# Sequential redesign of an antibody Fv against a molybdopterin converting factor subunit

The target was the small subunit of a bacterial molybdopterin converting factor.

Target sequence: MVKVTVKLFATLQTGRFEIRNEEFEDGVTVNDVMCKYGLTKGQVLLILINGRHADYETPLAQGDTVALFPPIGGG

Starting Fv, with VH and VL each numbered sequentially: VH: EVQLVESGGGLVQPGGSLRLSCAASGFTFSYYEMNWVRQAPGKGLEWVANINAYDNEQYYVDSVRGRFTISRDNAKNSLYLQMNSLRAEDTAVYYCARTDYLRETSTIVGMAYWGQGTLVTVSS VL: DIQMTQSPSTLSASVGDRVTITCRASQSIHKWLAWYQQKPRKAPKLLIYKASNLQSGVPSRFSGSGSGTEFTLTISSLQPDDFATYYCQQLDGPPYTFGGGTKVEIK

Here is the predicted structure of the unmutated complex.
Amino acid sequence: MVKVTVKLFATLQTGRFEIRNEEFEDGVTVNDVMCKYGLTKGQVLLILINGRHADYETPLAQGDTVALFPPIGGG
Amino acid sequence: EVQLVESGGGLVQPGGSLRLSCAASGFTFSYYEMNWVRQAPGKGLEWVANINAYDNEQYYVDSVRGRFTISRDNAKNSLYLQMNSLRAEDTAVYYCARTDYLRETSTIVGMAYWGQGTLVTVSS
Amino acid sequence: DIQMTQSPSTLSASVGDRVTITCRASQSIHKWLAWYQQKPRKAPKLLIYKASNLQSGVPSRFSGSGSGTEFTLTISSLQPDDFATYYCQQLDGPPYTFGGGTKVEIK
Repeated sequence: MVKVTVKLFATLQTGRFEIRNEEFEDGVTVNDVMCKYGLTKGQVLLILINGRHADYETPLAQGDTVALFPPIGGG
Repeated sequence: EVQLVESGGGLVQPGGSLRLSCAASGFTFSYYEMNWVRQAPGKGLEWVANINAYDNEQYYVDSVRGRFTISRDNAKNSLYLQMNSLRAEDTAVYYCARTDYLRETSTIVGMAYWGQGTLVTVSS
Repeated sequence: DIQMTQSPSTLSASVGDRVTITCRASQSIHKWLAWYQQKPRKAPKLLIYKASNLQSGVPSRFSGSGSGTEFTLTISSLQPDDFATYYCQQLDGPPYTFGGGTKVEIK
């Protein structure tokens, strides 16, 4: 099990949360975290782990902070 | 077409101040993280500062922290660099550059669009 | 801050040569590396992103490889248009540090 802080920005917070401490199984990826909260690839533009760029397949480690940002603009 | 046009370069004495501007057109400026990158004569590229699109968070290279301030005005499609306490080593061509991302993978690409640069000379 | 060490700083080559330029990061930057070409008095041109992906409009003789801390840019058969200075840049996180550059000159 790994402990991760999940931060959601802007419109991603609606119906969810701003920041949450979570526990996941070892080998969890960014995509797995997104799926847990019903977030699809089209809803996220920017992925940061501990302030560093990542992608959907990046695994999370103990103590990581993952930050997810939506695309900017209307629609 | 995407265009970035820098202005405000010139000759200034050490300890002086200068404000650079970058006028953007051909894209929705408020959607993009913007950067300043400089190049001293005959030298390599040095990333200087950026300002993101989400909450206007700013990052600086250590050598300019506390002296330079990056800012943007989304209503005017403009990026700025306020340079204070200028030093001879700040002499460079200053470029404005847009950070690009791949939407399909939500991953950073780099800087595909650059301005022509504006020359700043710090000399007595 | 992540330091990017680029080598060689200058390289002499002839048209048709295979050219390899190396960039090393002081810590893992995963695949978040871009390569740029710059000609005198011009802005840099993006060639490669995410270490190995060719930017649109860039000739296929350019390629990139590597991950983690070591990366290479390869020109399979140098053309006259390729005499320029090349820079790597890490995009793992700010400050987005450039390498020192490699000037490719005619032998």

Every structure and every outcome below was computed, not measured: a change in binding means that a structure prediction model rated the variant's interface differently.

## 1. VH Tyr101→His and VH Ile108→Val

This design combined two changes in CDR-H3, Tyr101→His and Ile108→Val, and was a poorer predicted binder than the starting Fv. In the start, Tyr101 lay against target Leu45, Leu46 and His53. His101 kept only Leu46, while Val108 still touched His53, as Ile108 had. The smaller histidine ring probably covered less of this largely nonpolar patch, although the two changes were not tested apart. The starting Fv remained the working design.

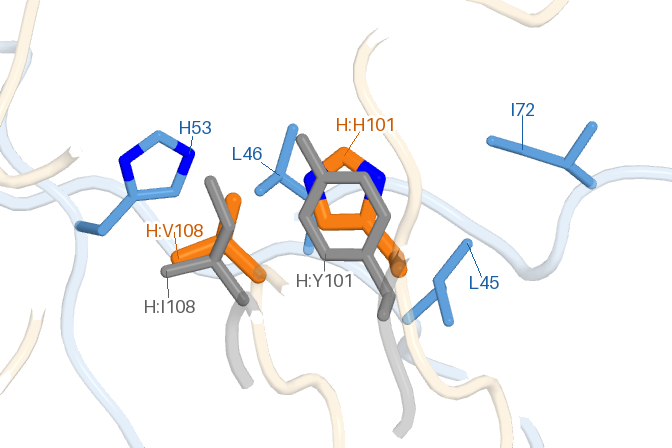
Close-up of VH Tyr101→His and Ile108→Val, with the old side chains in gray, the new ones in orange and target residues Leu45, Leu46, His53 and Ile72 in blue. The close-ups each come from a single predicted structure, whose polar contacts are dashed; the text counts only contacts that most of the models share.

## 2. VH Ser106→Met, VH Ile108→Gln, VL Asp92→Tyr and VL Gly93→Tyr

Two CDR-H3 changes, Ser106→Met and Ile108→Gln, were joined by two in CDR-L3, Asp92→Tyr and Gly93→Tyr. The predicted effect was strongly negative. Before the changes, Ser106 hydrogen-bonded to Tyr56 and to the backbone of Val44, Ile108 packed against His53, and Asp92 formed a salt bridge with target Arg52. The model could not place the new side chains reliably, so there were no new contacts to compare. Replacing Asp92 removed the negative charge facing Arg52, which may have contributed, but no single change can be blamed. The starting Fv was kept.

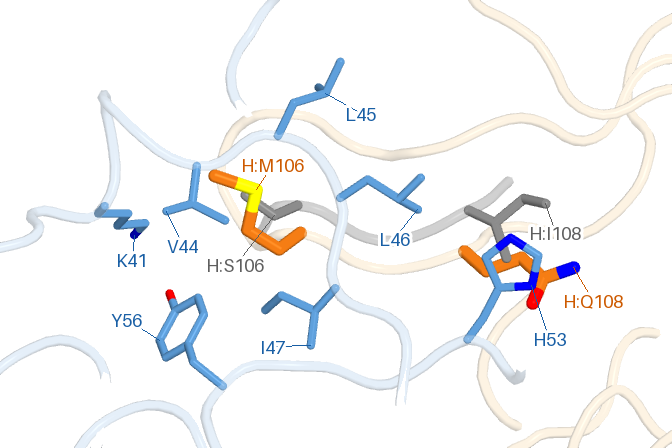
Close-up of VH Ser106→Met and Ile108→Gln, with target residues Lys41, Val44, Leu45, Leu46, Ile47, His53 and Tyr56.

## 3. VH Ala53→Tyr and VH Ser106→Ala

With Ala53→Tyr in CDR-H2 and Ser106→Ala in CDR-H3, the design was a better predicted binder. Ala53 had made only marginal contact with Ile72; Tyr53 packed against Leu45 and Ile72, and its side chain hydrogen-bonded to the backbone of Pro70. Neighboring Tyr54 gave up its own bond to Pro70 and its contact with Ile72. At position 106 the serine's hydrogen bonds disappeared, but Ala106 rested against Val44, Leu45, Ile47 and Tyr56. The gain plausibly came from more nonpolar contact, though the pair was not separated. Both changes were carried forward into the working design.

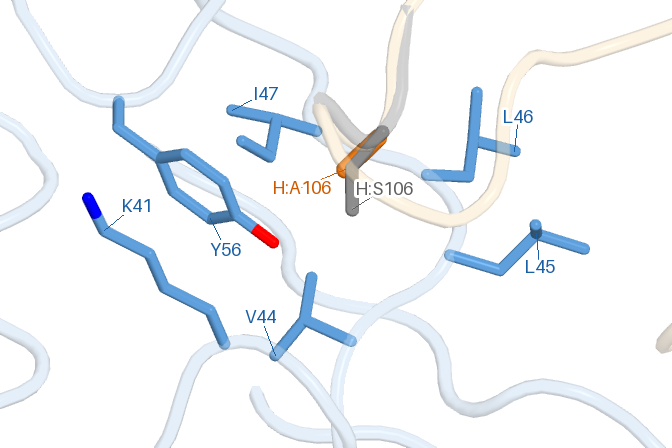
Close-up of VH Ser106→Ala, with target residues Lys41, Val44, Leu45, Leu46, Ile47 and Tyr56.

## 4. VH Arg103→Val and VL Gly93→Thr

Arg103→Val in CDR-H3 and Gly93→Thr in CDR-L3 together made a far poorer predicted binder. Arg103 had packed against Leu45 and Pro71, whereas Val103 made only slight contacts around Lys41, Val44, Leu45 and Tyr56. On the light chain, Thr93 gained a hydrogen bond to the backbone of Gly51 and contact with Arg52, and VL Lys50 formed a salt bridge with Asp55. These gains did not rescue the design. The short valine may simply have reached too little of the target, but the effect of Thr93 remained unresolved. Neither change was kept.

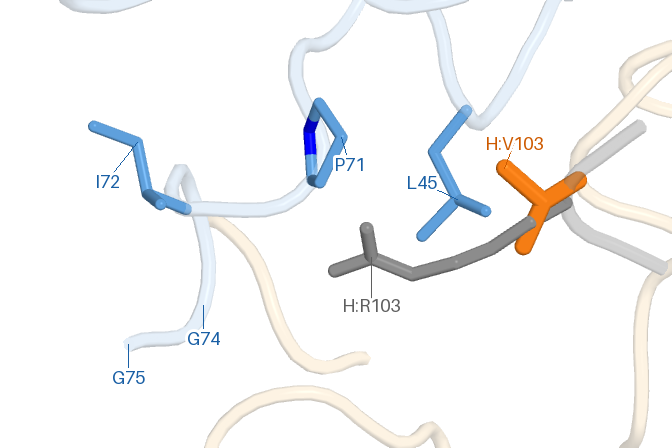
Close-up of VH Arg103→Val, with target residues Leu45, Pro71, Ile72, Gly74 and Gly75.

## 5. VH Ser30→Thr, VH Tyr53→Asp, VH Tyr54→Glu and VL Lys31→Leu

Four changes were made: Ser30→Thr in CDR-H1, Tyr53→Asp and Tyr54→Glu in CDR-H2, and VL Lys31→Leu in CDR-L1. The result was a much poorer predicted binder. In the working design, Tyr53 covered Leu45 and Ile72, Tyr54 covered Leu46 and Phe69, and VL Lys31 paired with Asp55; Ser30 sat at the margin, near Ile72. None of the replacements was positioned dependably. Two acids in place of two aromatic rings would be expected to suit this nonpolar surface badly, yet the loss of Lys31's charge could also have mattered. The working design stood.

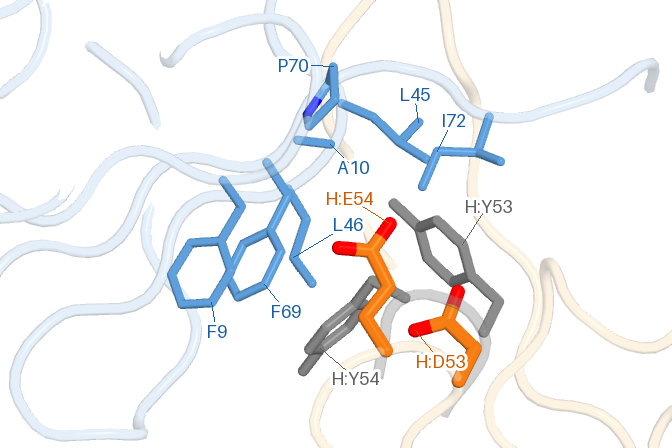
Close-up of VH Tyr54→Glu and Tyr53→Asp, with target residues Phe9, Ala10, Leu45, Leu46, Phe69, Pro70 and Ile72.

## 6. VH Tyr101→Gly and VH Arg103→Lys

Tyr101→Gly and Arg103→Lys, both in CDR-H3, had a large negative predicted effect. Tyr101 again started against Leu45, Leu46 and His53, and Gly101 held no lasting contact with the target. Lys103 kept the positive charge of Arg103 but lost its packing on Leu45 and Pro71, leaving weak contacts near Lys41, Gly42 and Val44. VL Lys50 took up a salt bridge with Asp55 as VL Lys31 lost one. Glycine has no side chain with which to fill the space left by tyrosine, a likely part of the loss, but the lysine was not tested alone. The working design was unchanged.

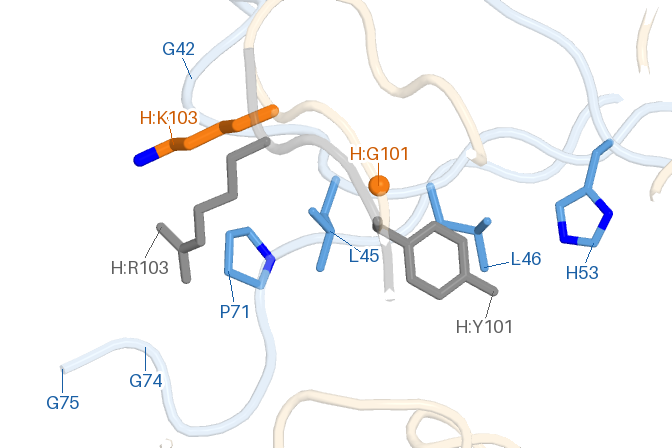
Close-up of VH Arg103→Lys and Tyr101→Gly, with target residues Gly42, Leu45, Leu46, His53, Pro71, Gly74 and Gly75.

## 7. VH Ala106→Asp and VL Lys31→Arg

Ala106→Asp in CDR-H3, paired with Lys31→Arg in CDR-L1, gave a far poorer predicted binder. Ala106 had packed against Val44, Leu45, Ile47 and Tyr56, and VL Lys31 had bridged to Asp55. Neither new side chain received a trustworthy placement. Because arginine preserves the positive charge at position 31, the acid set among nonpolar target residues looks the likelier problem, though this was not isolated. Both changes were dropped.

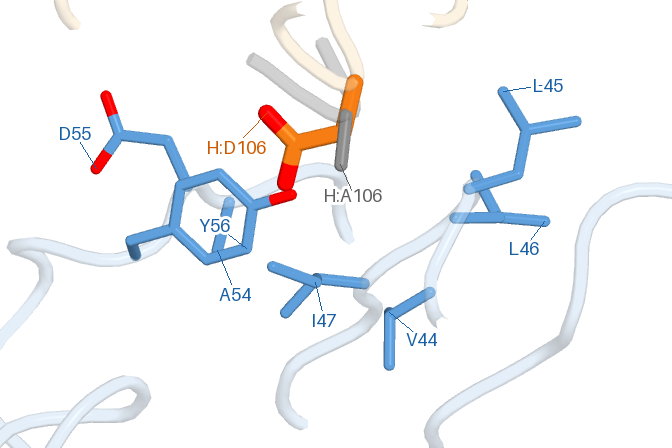
Close-up of VH Ala106→Asp, with target residues Val44, Leu45, Leu46, Ile47, Ala54, Asp55 and Tyr56.

## 8. VH Tyr53→Leu, VH Tyr54→Phe, VH Thr105→Gly and VH Ala106→Thr

This design carried Tyr53→Leu and Tyr54→Phe in CDR-H2 with Thr105→Gly and Ala106→Thr in CDR-H3, and the predicted effect was again strongly negative. Leu53 kept Ile72 but lost Leu45 and the hydrogen bond to Pro70. Phe54 held Leu46 and Phe69 and added Ile72. Gly105 stayed at the edge of the interface, and Thr106 kept all but Val44 of alanine's contacts. The binder also shifted on the target, and VH Arg103 and Thr107 lost their packing. Leucine cannot replace tyrosine's polar contact, a possible factor, but the shift prevents a clean assignment. The working design was retained.

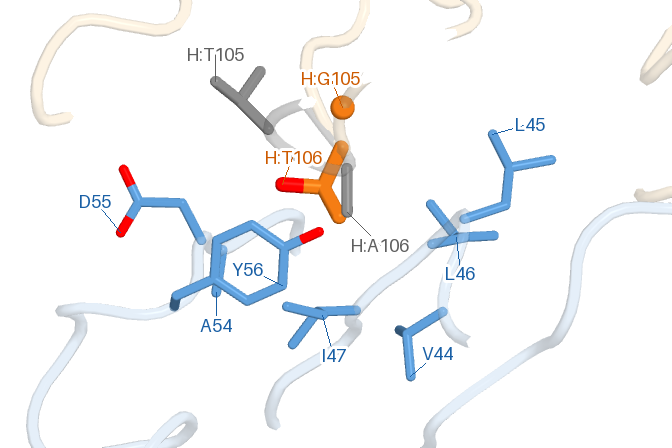
Close-up of VH Ala106→Thr and Thr105→Gly, with target residues Val44, Leu45, Leu46, Ile47, Ala54, Asp55 and Tyr56.

## 9. VH Tyr31→Glu

The single change Tyr31→Glu, in CDR-H1, left predicted binding about the same. Tyr31 had lain against Ile72 and Gly73; Glu31 still touched Ile72 but no longer Gly73. The modest loss of contact suggests that the aromatic ring contributed little here. The change was not carried forward, and Tyr31 stayed.

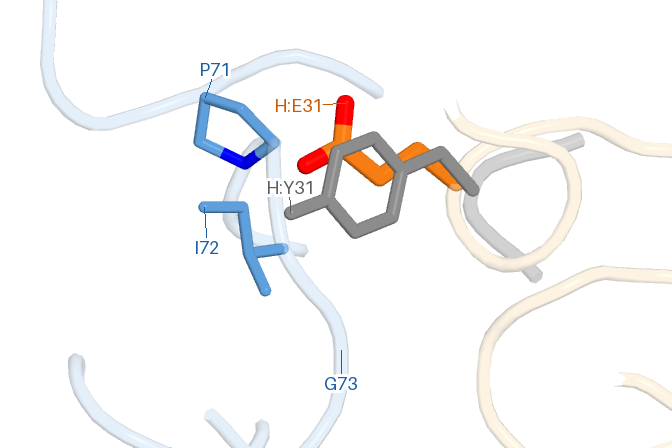
Close-up of VH Tyr31→Glu, with target residues Pro71, Ile72 and Gly73.

## 10. VH Asp55→Ile, VL Asp92→His, VL Pro94→Asp and VL Tyr96→Ser

Asp55→Ile in CDR-H2 was combined with Asp92→His, Pro94→Asp and Tyr96→Ser in CDR-L3, and the design was a far poorer predicted binder. VL His92 still packed on Arg52 and hydrogen-bonded to the backbone of His53, but the salt bridge with Arg52 was gone. Ser96 lost both the packing and the hydrogen bond that Tyr96 had made with His53. VH position 55 remained peripheral, near Phe9, and VL Asp94 had no stable contact. Loss of the acid opposite Arg52 and of the tyrosine beside His53 offers a reasonable explanation, without dividing the blame. None of the four was kept.

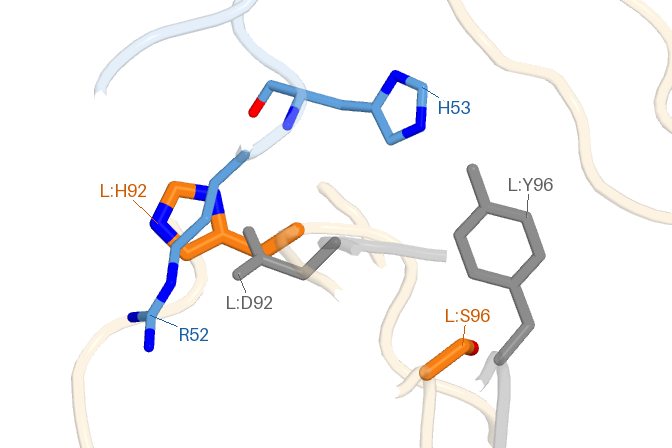
Close-up of VL Asp92→His and Tyr96→Ser, with target residues Arg52 and His53.

## 11. VH Tyr101→Arg

Tyr101→Arg, a lone change in CDR-H3, produced a better predicted binder. Arg101 kept the packing on Leu45, gave up Leu46 and hydrogen-bonded to His53. Around it, VH Tyr53 reached Leu46, Thr105 formed a backbone pairing with Tyr56, and Thr107 hydrogen-bonded to Asp55. There were losses too: VL Lys31 no longer bridged to Asp55, and VH Arg103 left Pro71. Arginine's long, polar side chain could plausibly serve both the nonpolar and the polar neighbor. Arg101 was carried forward into the working design.

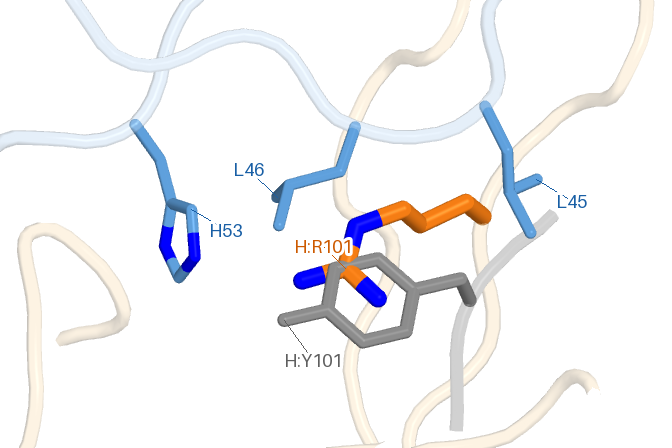
Close-up of VH Tyr101→Arg, with target residues Leu45, Leu46 and His53.

## 12. VL Gly93→Met

Gly93→Met, made alone in CDR-L3, was far poorer in predicted binding. Gly93 had only grazed His53, whereas Met93 packed against Arg52, and the backbone of VL Ser28 gained a hydrogen bond to the same residue. On paper the contacts improved, so they do not explain the loss. Gly93 was retained.

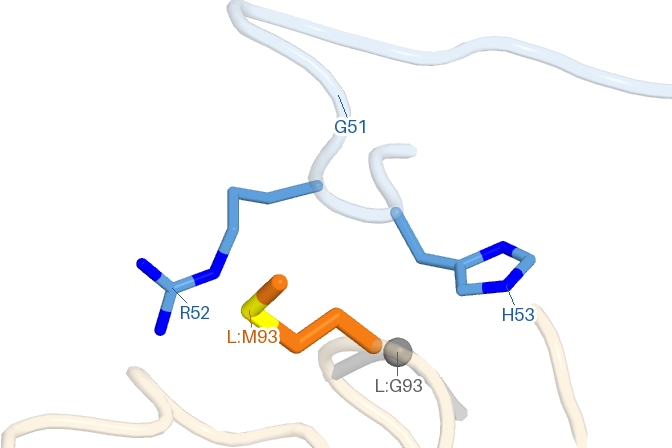
Close-up of VL Gly93→Met, with target residues Gly51, Arg52 and His53.

## 13. VH Tyr31→His, VL Leu91→Thr, VL Gly93→Met and VL Pro94→Leu

Tyr31→His in CDR-H1 was joined by three CDR-L3 changes, Leu91→Thr, Gly93→Met and Pro94→Leu. Together they had a positive predicted effect. His31 kept Ile72 but lost Pro71 and Gly73, and Thr91 preserved the backbone hydrogen bond to His53. Met93 packed on Arg52, as it had when tested alone, and Leu94 made no steady contact. The backbone of VL Asp92 gained a hydrogen bond to His53. Since Met93 by itself had been strongly unfavorable, its acceptance apparently depended on one or more of its companions; the contacts do not show which. All four changes entered the working design.

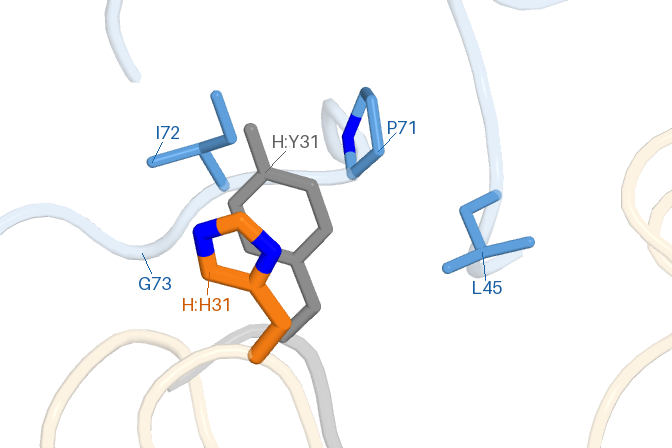
Close-up of VH Tyr31→His, with target residues Leu45, Pro71, Ile72 and Gly73.

## 14. VH Leu102→Lys and VH Glu104→Asp

Leu102→Lys and Glu104→Asp, two changes in CDR-H3, left predicted binding essentially level. Position 102 only skimmed Leu45 before and after, and position 104 stayed at the fringe near Lys41 and Tyr56. Side chains with so little contact would be expected to matter little. Neither change was carried forward.

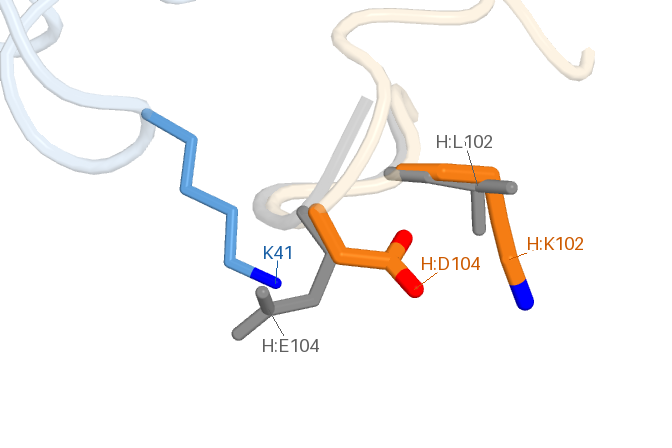
Close-up of VH Glu104→Asp and Leu102→Lys, with target residue Lys41.

## 15. VH His31→Asn, VH Tyr53→Ser, VH Arg101→Tyr and VH Ala106→Ser

His31→Asn in CDR-H1, Tyr53→Ser in CDR-H2, and Arg101→Tyr and Ala106→Ser in CDR-H3 made a far poorer predicted binder. In the working design, Tyr53 packed on Leu46, Pro71 and Ile72 and bonded to the Pro70 backbone, Arg101 served Leu45 and His53, Ala106 lay on Leu45, Ile47 and Tyr56, and His31 touched Ile72. The replacements had no reliable placement. Serine in place of Tyr53 sacrificed a large aromatic surface, a probable contributor, but the four effects cannot be separated. The working design was kept.

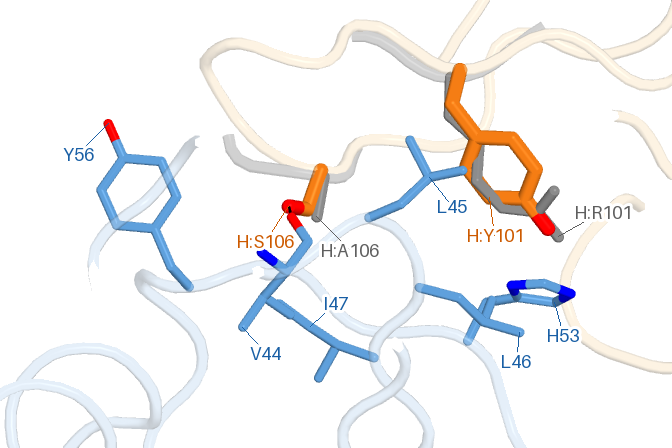
Close-up of VH Ala106→Ser and Arg101→Tyr, with target residues Val44, Leu45, Leu46, Ile47, His53 and Tyr56.

## 16. VH Thr105→Lys and VL Ser28→Trp

Thr105→Lys in CDR-H3 and Ser28→Trp in CDR-L1 had a large negative predicted effect. Lys105 preserved the backbone pairing with Tyr56, packed on Tyr56 and Glu57, and formed a salt bridge with Glu57. Trp28 kept the backbone hydrogen bond to Arg52. Nothing in these contacts accounts for the loss, and the two changes were not tested apart. Thr105 and Ser28 remained.

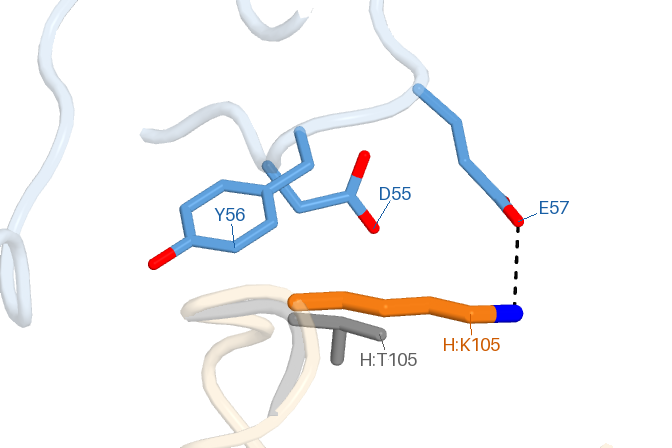
Close-up of VH Thr105→Lys, with target residues Asp55, Tyr56 and Glu57.

## 17. VH Glu104→Asp

Glu104→Asp, now made alone in CDR-H3, did not appreciably alter predicted binding. Both acids stayed at the fringe near Lys41 and Tyr56, and the shorter side chain kept the same charge, which probably explains the indifference. Glu104 was retained.

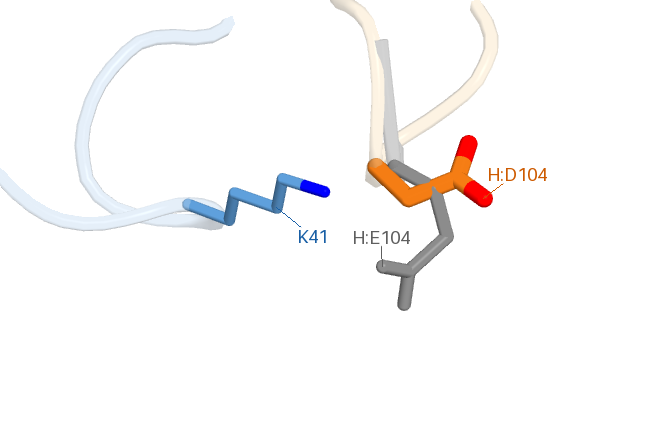
Close-up of VH Glu104→Asp, with target residue Lys41.

## The overall best design

The best design was the one reached with VH His31 and VL Thr91, Met93 and Leu94, which also carried VH Tyr53, Arg101 and Ala106. It was a far better predicted binder than the starting Fv.

Final sequence: VH: EVQLVESGGGLVQPGGSLRLSCAASGFTFSHYEMNWVRQAPGKGLEWVANINYYDNEQYYVDSVRGRFTISRDNAKNSLYLQMNSLRAEDTAVYYCARTDRLRETATIVGMAYWGQGTLVTVSS VL: DIQMTQSPSTLSASVGDRVTITCRASQSIHKWLAWYQQKPRKAPKLLIYKASNLQSGVPSRFSGSGSGTEFTLTISSLQPDDFATYYCQQTDMLPYTFGGGTKVEIK

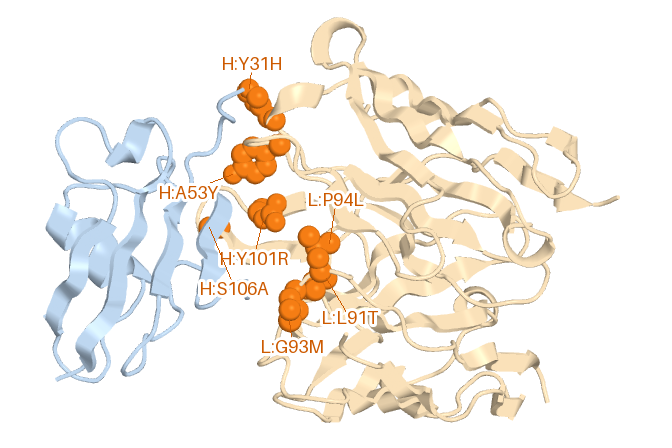
The whole final complex, with the target in pale blue, the binder in pale orange and the side chains that differ from the start as orange spheres.

## What this target wants from a binder

The predictions favor a heavy chain that covers the nonpolar surface around target Leu45, Leu46, Ile47, Phe69 and Ile72. In CDR-H2, Tyr53 and Tyr54 supplied aromatic surface, and Tyr53 added a hydrogen bond to the Pro70 backbone. Designs that replaced Tyr53 with Asp, Leu or Ser all fared far worse, though always alongside other changes.

In CDR-H3, position 106 appeared to want a small, nonpolar side chain. Alanine arrived in a favorable pair, while designs with Met, Asp, Thr or Ser there did poorly, again in combinations. Position 101 gave clearer evidence: arginine, tested alone, improved on tyrosine by joining contact with Leu45 to a hydrogen bond with His53. Arg103 is best left alone, since designs with Val or Lys there were much poorer, although its own packing had faded from the final interface.

On the light chain, the predictions favor an acid at Asp92 facing target Arg52, and an aromatic Tyr96 beside His53. Trp32, never varied, packed on His53, Ala54 and Asp55, while Lys50 supplied positive charge to Asp55 and Glu57. Met93 calls for caution: it was harmful alone and accepted only with its companions.

VH positions 31 and 104 were tolerant in single tests, and 102 seemed so in a pair. The main things to avoid are acids against the nonpolar patch and the loss of charge opposite Arg52. An added contact is also no guarantee: the designs with VL Thr93 or VH Lys105 gained contacts and were still predicted to bind far less well.